The target is the small subunit of 3-isopropylmalate dehydratase from Pseudomonadota.

Target sequence: MLAFTEHRGLVLRLPWENIDTDQIIPARYLHRPRDAGYGDQLFHDLRFTPDGKLRVGFPLNDPTKAESSILVAGKNFGCGSSREHAVWALLDYGFRVVIAPDFGDIFFNNSLKNGLLAIRMDEQSIESLMQVESDSTILSVDLPHQSITNRDGITLSFEIDSYRKEALLKGESEVQMTFRLLDEIKEFEARHITGNPWIETS

Starting minibinder sequence: GREEIIKKAEKIAEKIEKLDPEAALFAYMSWKMFKKYPKNAESVKEAHVEIMKNQGYSEEIIELYKEIAELFKKLL

The two are predicted to dock like this:
């Protein structure tokens, strides 16, 4: 998993709800090996008609948005069936951060497992990010400080649990995170069993 | 030949870039997309022209883009 500390990038805004994993990566592409890359298939059916024409209204089809690496979306992003390939498609295209009010649970966990920073933010903060008039918005995302800063220095805060934050900062696999948590539990138990100074012994 | 087409395309790209550096992104992205989706090249060109019109690019820039896109198609 690729470690995450800070990322500065161009923003793609998809201002609708319930973008599901089939829209992120159509099921017909899932048989490809991981090393084949999934970036070209990202949002394929939103980008192209069935007869292969480019859909003018889809924001990623604007060349000024083609190198976006931060995605802002509506509620329930990544809903639908389990597809780690949706996370792979986003990463392989170049996205490092997805910001939404909430996410499909499996997509959210798959994102963290693969080093894609999925940020939950309240509806007001999302609306603010959606209403920026500049089409070429750049944001700086700082995981240690849990902040998102625009070009003008305006800063939004976000929440992330300490377990997920540390895993992303260190680039830890799911197995490595589990072993670290077990060590913390063992240390806590030792403090309460063998040398707890709060327990009156006599 | 191919070399002549490349030289002409480069000159057009330089002219677009001088007029509007952001407009040059249409040429660069079209070349990437034509190589990746050669069967879609005409559709990509038409879509990019429509986006440029909707975003208010000048007729001069749009015509230069059409010209370079046709040269790119010949290089496929």
């Amino acid at each position: 998993m690729l470690a995450f500390t800070e990322h500065r990038g161009l923003v793609l805004r998809l201002p609708w709800e319930n973008i599901d994993t089939d829209q992120i990566i159509p099921a017909r592409y899932l048989h490809r090996p991981r090393d084949a890359g999934y970036g070209d298939q990202l949002f394929h059916d939103l980008r192209f008609t069935p007869d292969g024409k480019l859909r003018v209204g889809f924001p990623l089809n604007d060349p000024t948005k083609a190198e976006s690496s931060i995605l802002v979306a509506g509620k329930n992003f990544g809903c639908g069936s389990s597809r780690e390939h949706a996370v792979w498609a986003l990463l392989d295209y170049g996205f490092r951060v997805v910001i939404a009010p909430d996410f499909g649970d499996i997509f959210f966990n798959n994102s963290l497992k693969n080093g894609l920073l999925a940020i939950r933010m309240d509806e007001q903060s999302i609306e603010s990010l959606m209403q920026v008039e500049s089409d070429s918005t750049i944001l700086s995302v700082d995981l240690p400080h849990q902040s998102i800063t625009n070009r003008d220095g305006i800063t939004l805060s976000f929440e992330i649990d300490s377990y997920r934050k540390e895993a992303l900062l260190k680039g830890e696999s799911e197995v490595q995170m589990t072993f670290r948590l077990l060590d913390e539990i063992k240390e806590f138990e030792a403090r309460h069993i063998t040398g707890n100074p709060w327990i009156e012994t006599s | 030949g191919r070399e002549e087409i490349i030289k002409k395309a480069e000159k057009i790209a330089e002219k677009i870039e001088k007029l509007d550096p952001e407009a040059a992104l249409f040429a660069y992205m079209s070349w990437k997309m034509f190589k990746k989706y050669p069967k879609n090249a005409e559709s990509v060109k038409e879509a990019h022209v429509e986006i440029m019109k909707n975003q208010g690019y000048s007729e001069e820039i749009i015509e230069l883009y059409k010209e370079i896109a046709e040269l790119f198609k010949k290089l496929l």

Every structure and binding outcome described here comes from computational prediction, not from measurement.

What does Gln55Lys do to the starting design, our first template? Binder Gln55 sits in helix 3 and forms a hydrogen bond with target Asp62.

Result: Predicted affinity increases greatly, and this variant becomes the template. The binder shifts on the target, and Lys55 forms salt bridges with target Asp62 and Asp135. A positive charge probably suits this acidic patch well enough to outweigh the costs: binder Tyr37 loses its hydrogen bond to the backbone of target Asp40, and binder Glu22 comes near the similarly charged Asp135.

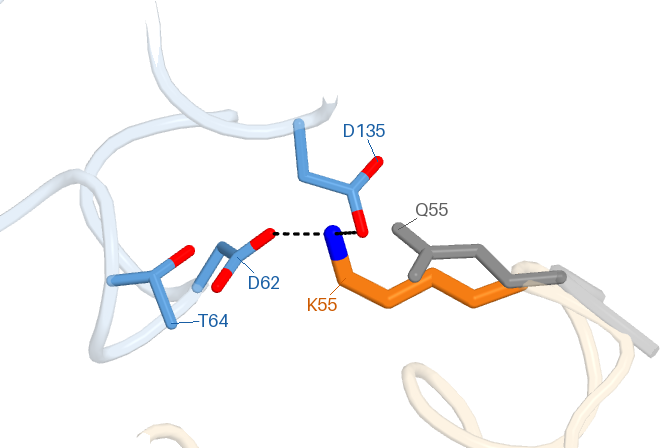
Gln55Lys, with the old binder laid onto the new pose, showing the old side chain in gray, the new one in orange and target Asp62, Thr64 and Asp135 in blue. The close-ups each come from a single predicted structure, whose polar contacts are dashed; the text counts only contacts that most of the models share.

How does Ile51Glu fare? Binder Ile51, one turn earlier in helix 3, rests against target Val56 and Asp62.

Result: The variant is predicted to bind far more weakly. No reliable placement of the binder emerges, so its contacts cannot be read. A likely cause is that glutamate removes a nonpolar partner for Val56 while bringing negative charge toward Asp62.

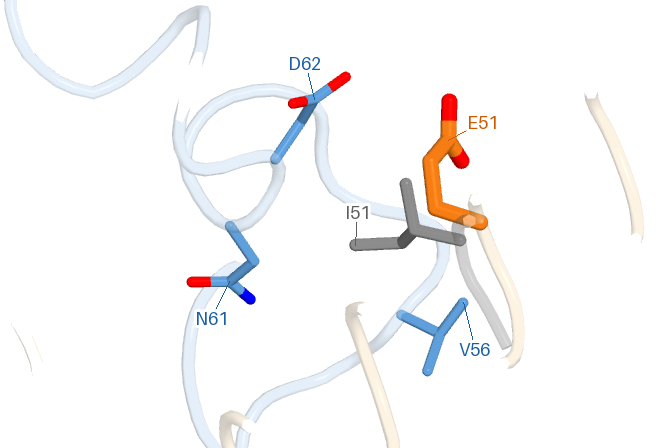
Ile51Glu, laid onto the template's pose, with target Val56, Asn61 and Asp62.

What happens with Phe26Gly? In the template, binder Phe26 extends from helix 2 to lie against target Pro63.

Result: Predicted affinity decreases sharply, and the binder's position becomes uncertain. Aromatic rings stack well on proline, and glycine has no side chain to offer in exchange. Its flexibility may also destabilize the helix.

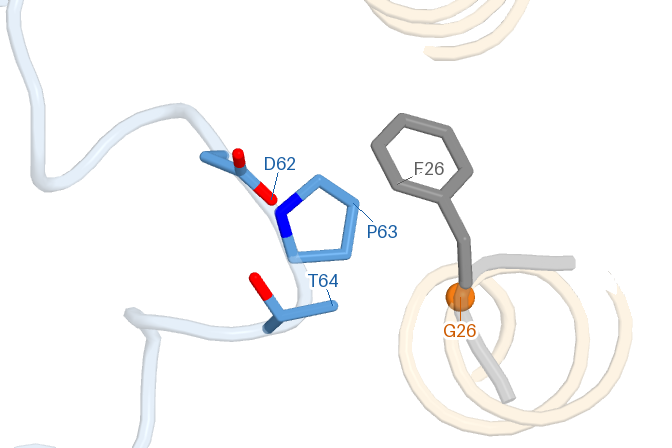
Phe26Gly beside target Asp62, Pro63 and Thr64.

What about Phe26Ser? This puts a small polar side chain where the binder's ring meets target Pro63.

Result: This change is also predicted to impair binding severely, again without a dependable model of the complex. Serine is less flexible than glycine, so the missing ring is the likelier common cause.

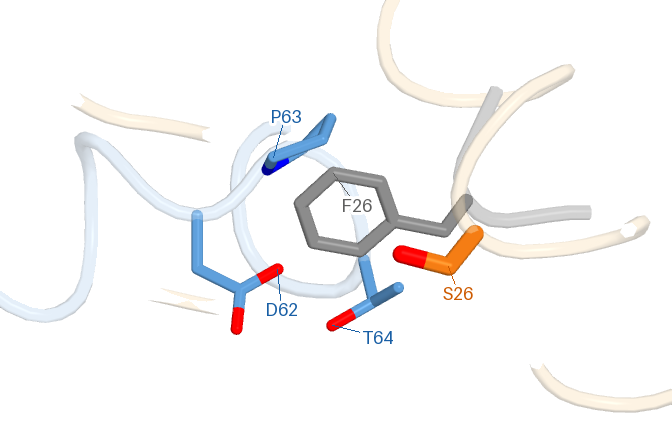
Phe26Ser beside target Asp62, Pro63 and Thr64.

How does the binder respond to Glu10His? Its Glu10, in helix 1, only grazes Ile199 near the target's C-terminus.

Result: The variant is predicted to bind more weakly. His10 lies against target Pro197 and Ile199, binder Trp31 and Phe72 also reach Ile199, and binder Glu14 meets target Thr194. These additions do not explain the decrease, but they show that more contact need not mean a better design.

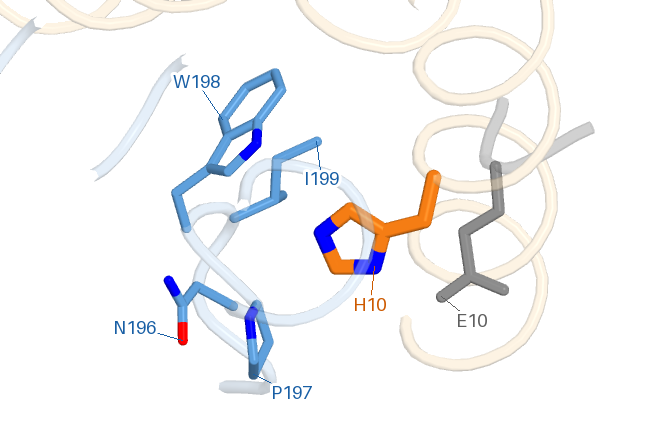
Glu10His with target Asn196, Pro197, Trp198 and Ile199.

What follows from Ala27Leu? Binder Ala27, in helix 2, touches target Trp198, and leucine is a larger nonpolar residue.

Result: Predicted affinity is about the same, so the template stays. Leu27 keeps no lasting contact with the target, which suggests that the Trp198 contact matters little. Elsewhere, binder Met33 reaches target Asn61, and binder Glu22 is no longer close to target Asp135.

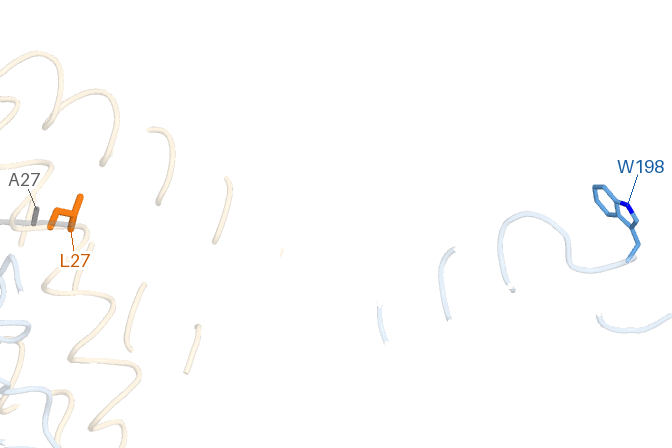
Ala27Leu with target Trp198.

What is the effect of Phe26Tyr? The change adds a hydroxyl to the binder ring that lies on target Pro63.

Result: Predicted affinity decreases, though less than with glycine or serine. Tyr26 still meets Pro63, while binder Lys55 now sits near the positive charge of target Lys65. The ring probably preserves much of the fit, but the hydroxyl may be awkward to accommodate, and the nearby like charges may add a cost.

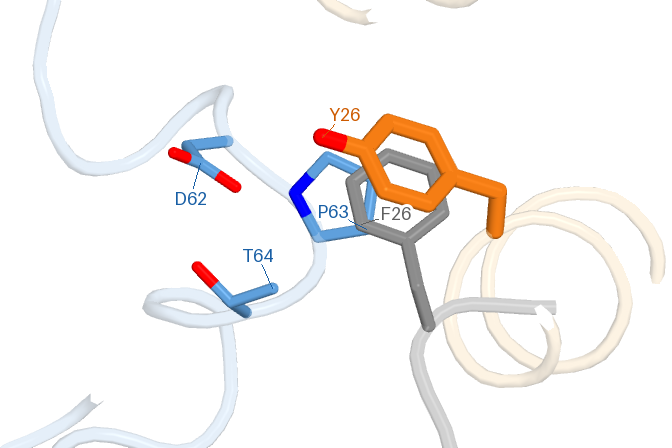
Phe26Tyr beside target Asp62, Pro63 and Thr64.

How does Ile51Asp compare with the template? A short acidic side chain replaces the binder isoleucine that contacts target Val56 and Asp62.

Result: The variant is predicted to bind much more weakly. The binder shifts, Asp51 only brushes target Val56, Gly57 and Asn61 through Pro63, and binder Lys55 loses its salt bridge to target Asp135. Both acids fare badly here, which points to lost nonpolar packing and repulsion from Asp62 more than to side-chain length.

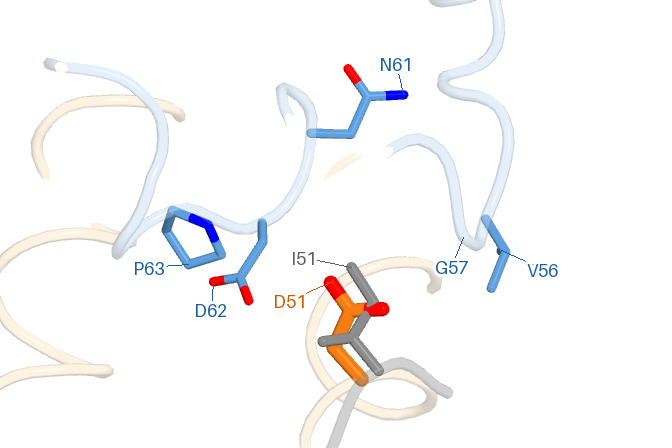
Ile51Asp among target Val56, Gly57, Asn61, Asp62 and Pro63.

What does Lys55Asn do? Binder Lys55 pairs with target Asp62 and Asp135, and asparagine is polar, shorter and uncharged.

Result: Predicted affinity decreases steeply, and the binder cannot be placed with confidence. Asparagine presumably has neither the charge nor the reach to link these aspartates.

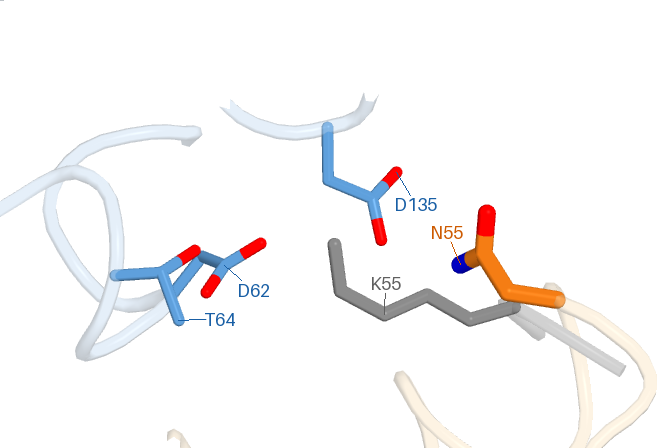
Lys55Asn, laid onto the template's pose, with target Asp62, Thr64 and Asp135.

Where does Glu17Phe lead? Binder Glu17, in helix 1, makes only glancing contact with target Arg191, Ile193 and Thr194.

Result: Predicted binding is essentially unchanged, and the change is not kept. Phe17 finds no stable partner on the target. A large hydrophobic side chain probably adds little without a surface to settle against.

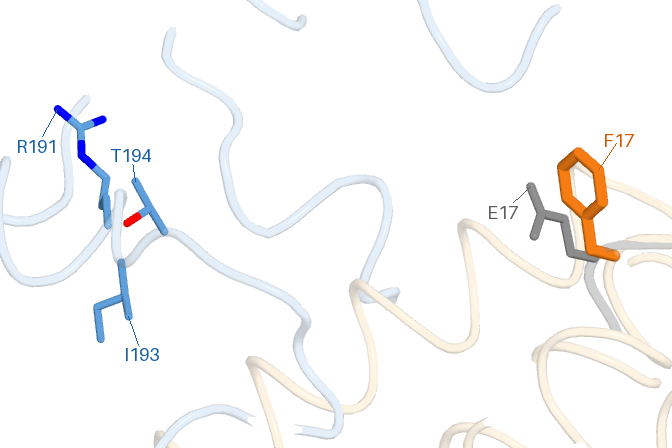
Glu17Phe with target Arg191, Ile193 and Thr194.

What happens with Lys55Arg? The binder lysine that bridges target Asp62 and Asp135 gives way to another positively charged residue.

Result: The change is predicted to impair binding. Arg55 keeps the salt bridge to Asp62 and forms a hydrogen bond with target Thr64, but it loses Asp135 and lies near the positive target Lys65. Charge alone seems insufficient, and lysine's compact tip may fit between the aspartates better than arginine's broad, flat one.

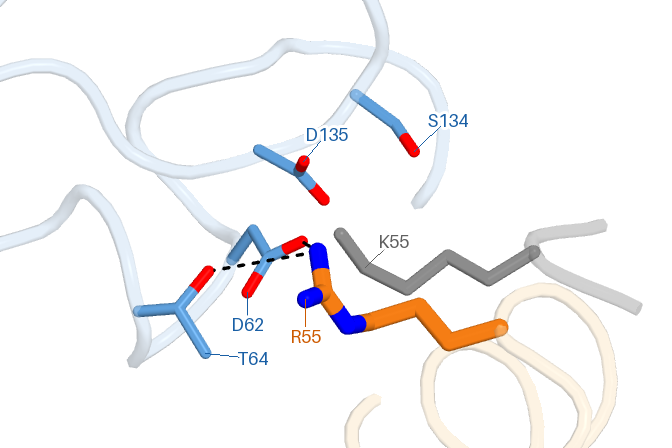
Lys55Arg with target Asp62, Thr64, Ser134 and Asp135.

How does Phe26Thr fare? It exchanges the binder ring on target Pro63 for a branched side chain bearing a methyl and a hydroxyl.

Result: The variant is predicted to bind far more weakly. Thr26 scarcely reaches target Pro63 and Thr64, and a new contact between binder Met33 and target Ala66 does not compensate. Like glycine and serine, threonine appears too small to cover the proline.

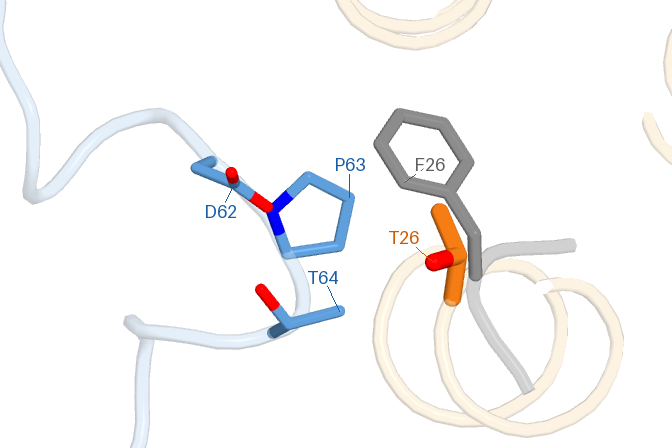
Phe26Thr beside target Asp62, Pro63 and Thr64.

What comes of Glu50Asp? Binder Glu50, in helix 3, leans on target Val56, and the change shortens it while keeping its charge.

Result: Predicted affinity holds about level, and the template keeps Glu50. Asp50 still touches Val56, and binder Met33 gains contact with target Asn61. Either length of acid seems able to supply the packing at this position.

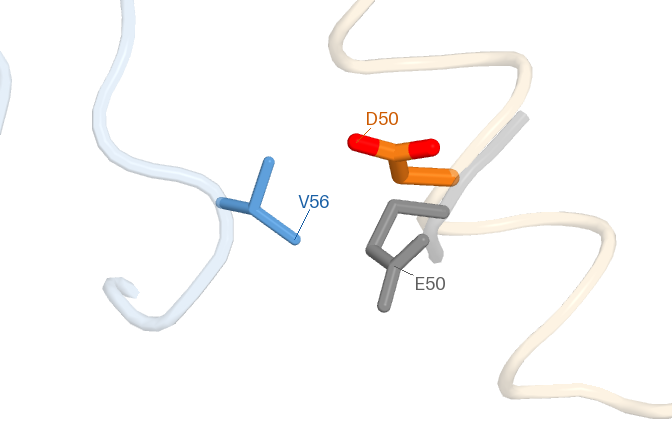
Glu50Asp with target Val56.

What is the effect of Tyr57Leu? Binder Tyr57 lies in the loop after helix 3 and has no consistent contact with the target.

Result: The variant is predicted to bind about as tightly as the template and is not carried forward. The binder shifts and its Met33 meets target Asn61, but Leu57 likewise has no regular partner, which probably explains the tolerance.

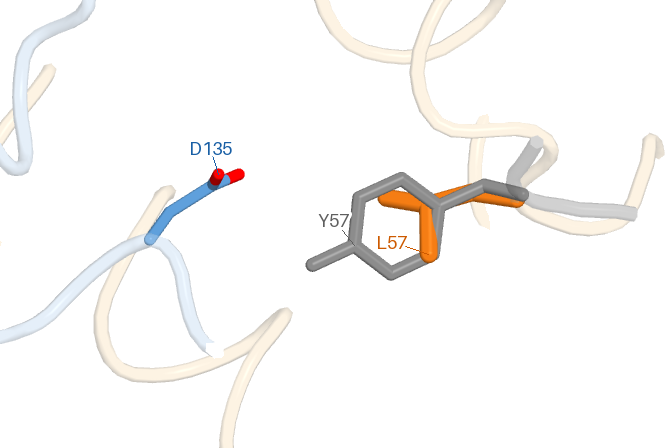
Tyr57Leu with target Asp135.

What does Tyr28Phe do? Binder Tyr28, in helix 2, rests on target Pro197, and the change removes only its hydroxyl.

Result: Predicted affinity increases, and this variant, which also carries Lys55, becomes the template. Phe28 itself makes no persistent target contact. Binder Met33 meets target Asn61, and binder Glu22 is no longer near target Asp135. The same differences accompany Ala27Leu without benefit, so the contacts do not explain the gain.

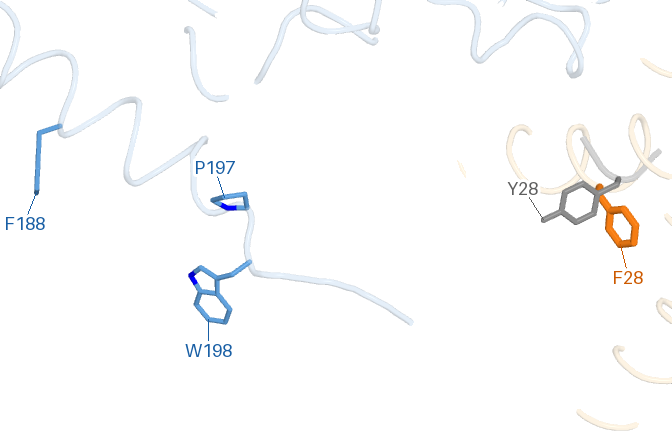
Tyr28Phe with target Phe188, Pro197 and Trp198.

How does the new template respond to Ser43Leu? Binder Ser43, in helix 3, touches target Lys53 and forms a hydrogen bond with the backbone of target Leu54.

Result: The change is predicted to impair binding greatly. Leu43 still touches Lys53, but the hydrogen bond is gone. Binder Asn40 also loses its hydrogen bond to the backbone of target Gly52, and binder Val44 and Met33 part from target Leu54 and Asn61, respectively. Serine's small size and hydroxyl probably let this target loop nestle close in a way that leucine cannot.

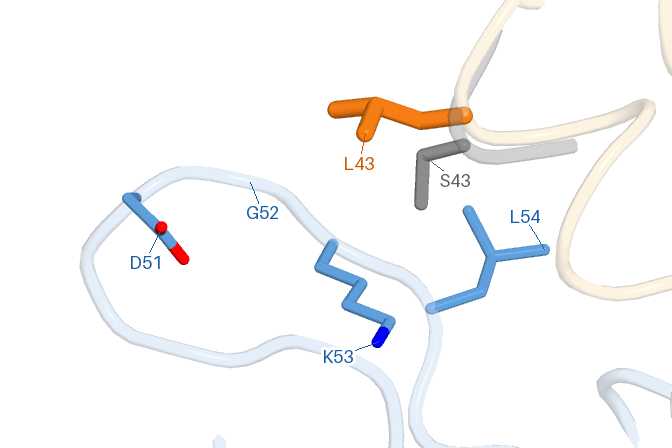
Ser43Leu beside target Asp51, Gly52, Lys53 and Leu54.

What happens with Lys55Leu? A nonpolar residue that favors helices replaces the binder lysine paired with target Asp62 and Asp135.

Result: Predicted affinity decreases greatly. Leu55 forms no salt bridges and only skims Asp62. Glutamine, asparagine and leucine all fall far behind lysine, while arginine loses less, which supports the inference that this site prefers a positive charge.

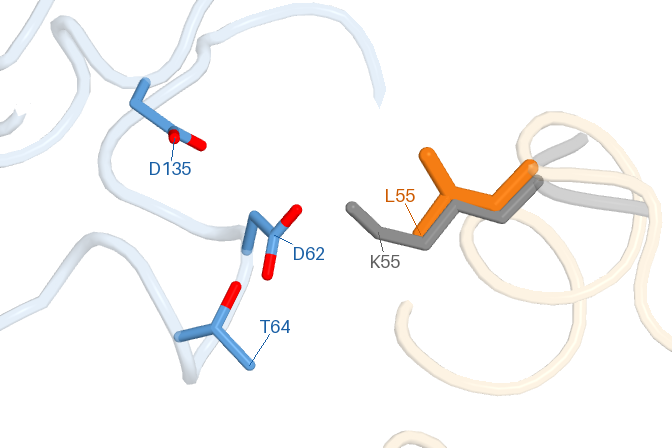
Lys55Leu with target Asp62, Thr64 and Asp135.

The best design of the series is Tyr28Phe + Gln55Lys. It is predicted to bind far more tightly than the starting design, and its interface is modelled with confidence.

Final sequence: GREEIIKKAEKIAEKIEKLDPEAALFAFMSWKMFKKYPKNAESVKEAHVEIMKNKGYSEEIIELYKEIAELFKKLL

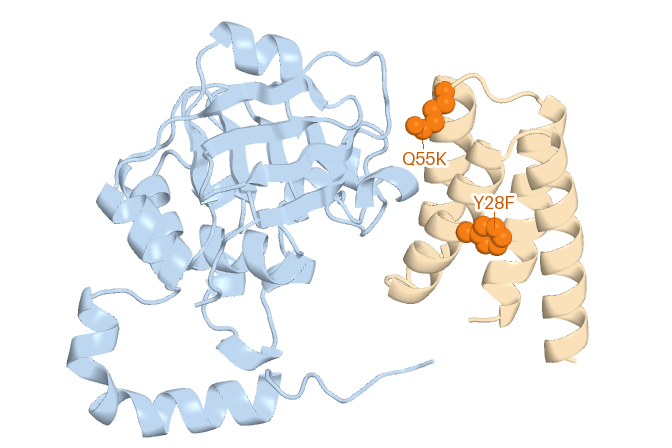
The whole final complex, with the target in pale blue, the binder in pale orange and the side chains changed by Tyr28Phe + Gln55Lys as orange spheres.

The predictions favor a binder whose helices 2 and 3 meet the target around Asp62 and Pro63 and along the loop from Gly52 to Val56. At binder position 55 they favor lysine, which reaches both target Asp62 and Asp135. Position 26 calls for an aromatic ring against target Pro63, with phenylalanine ahead of tyrosine. Position 51 does best with nonpolar isoleucine beside target Asp62, and position 43 with a small hydrogen-bonding serine at the backbone of target Leu54, although leucine is the only alternative tried there. Phenylalanine is preferred to tyrosine at position 28, for reasons that remain unclear.

The final model also pairs binder Lys32 with target Glu67 and binder Lys36 with target Asp40, and it places binder Met29 and His48 against Pro63. No variant changes these residues, so their individual worth is unknown.

The predictions argue against acids at binder position 51, small residues at 26, uncharged residues or, less strongly, arginine at 55, and bulky leucine at 43. The changes tried at 17, 27, 50 and 57 make little difference, and His10 lowers predicted affinity despite added contact with the target's C-terminal stretch. Above all, the predictions favor keeping a ring on the target's Pro63, a close fit along its Leu54 loop, and a lysine bridging its Asp62 and Asp135.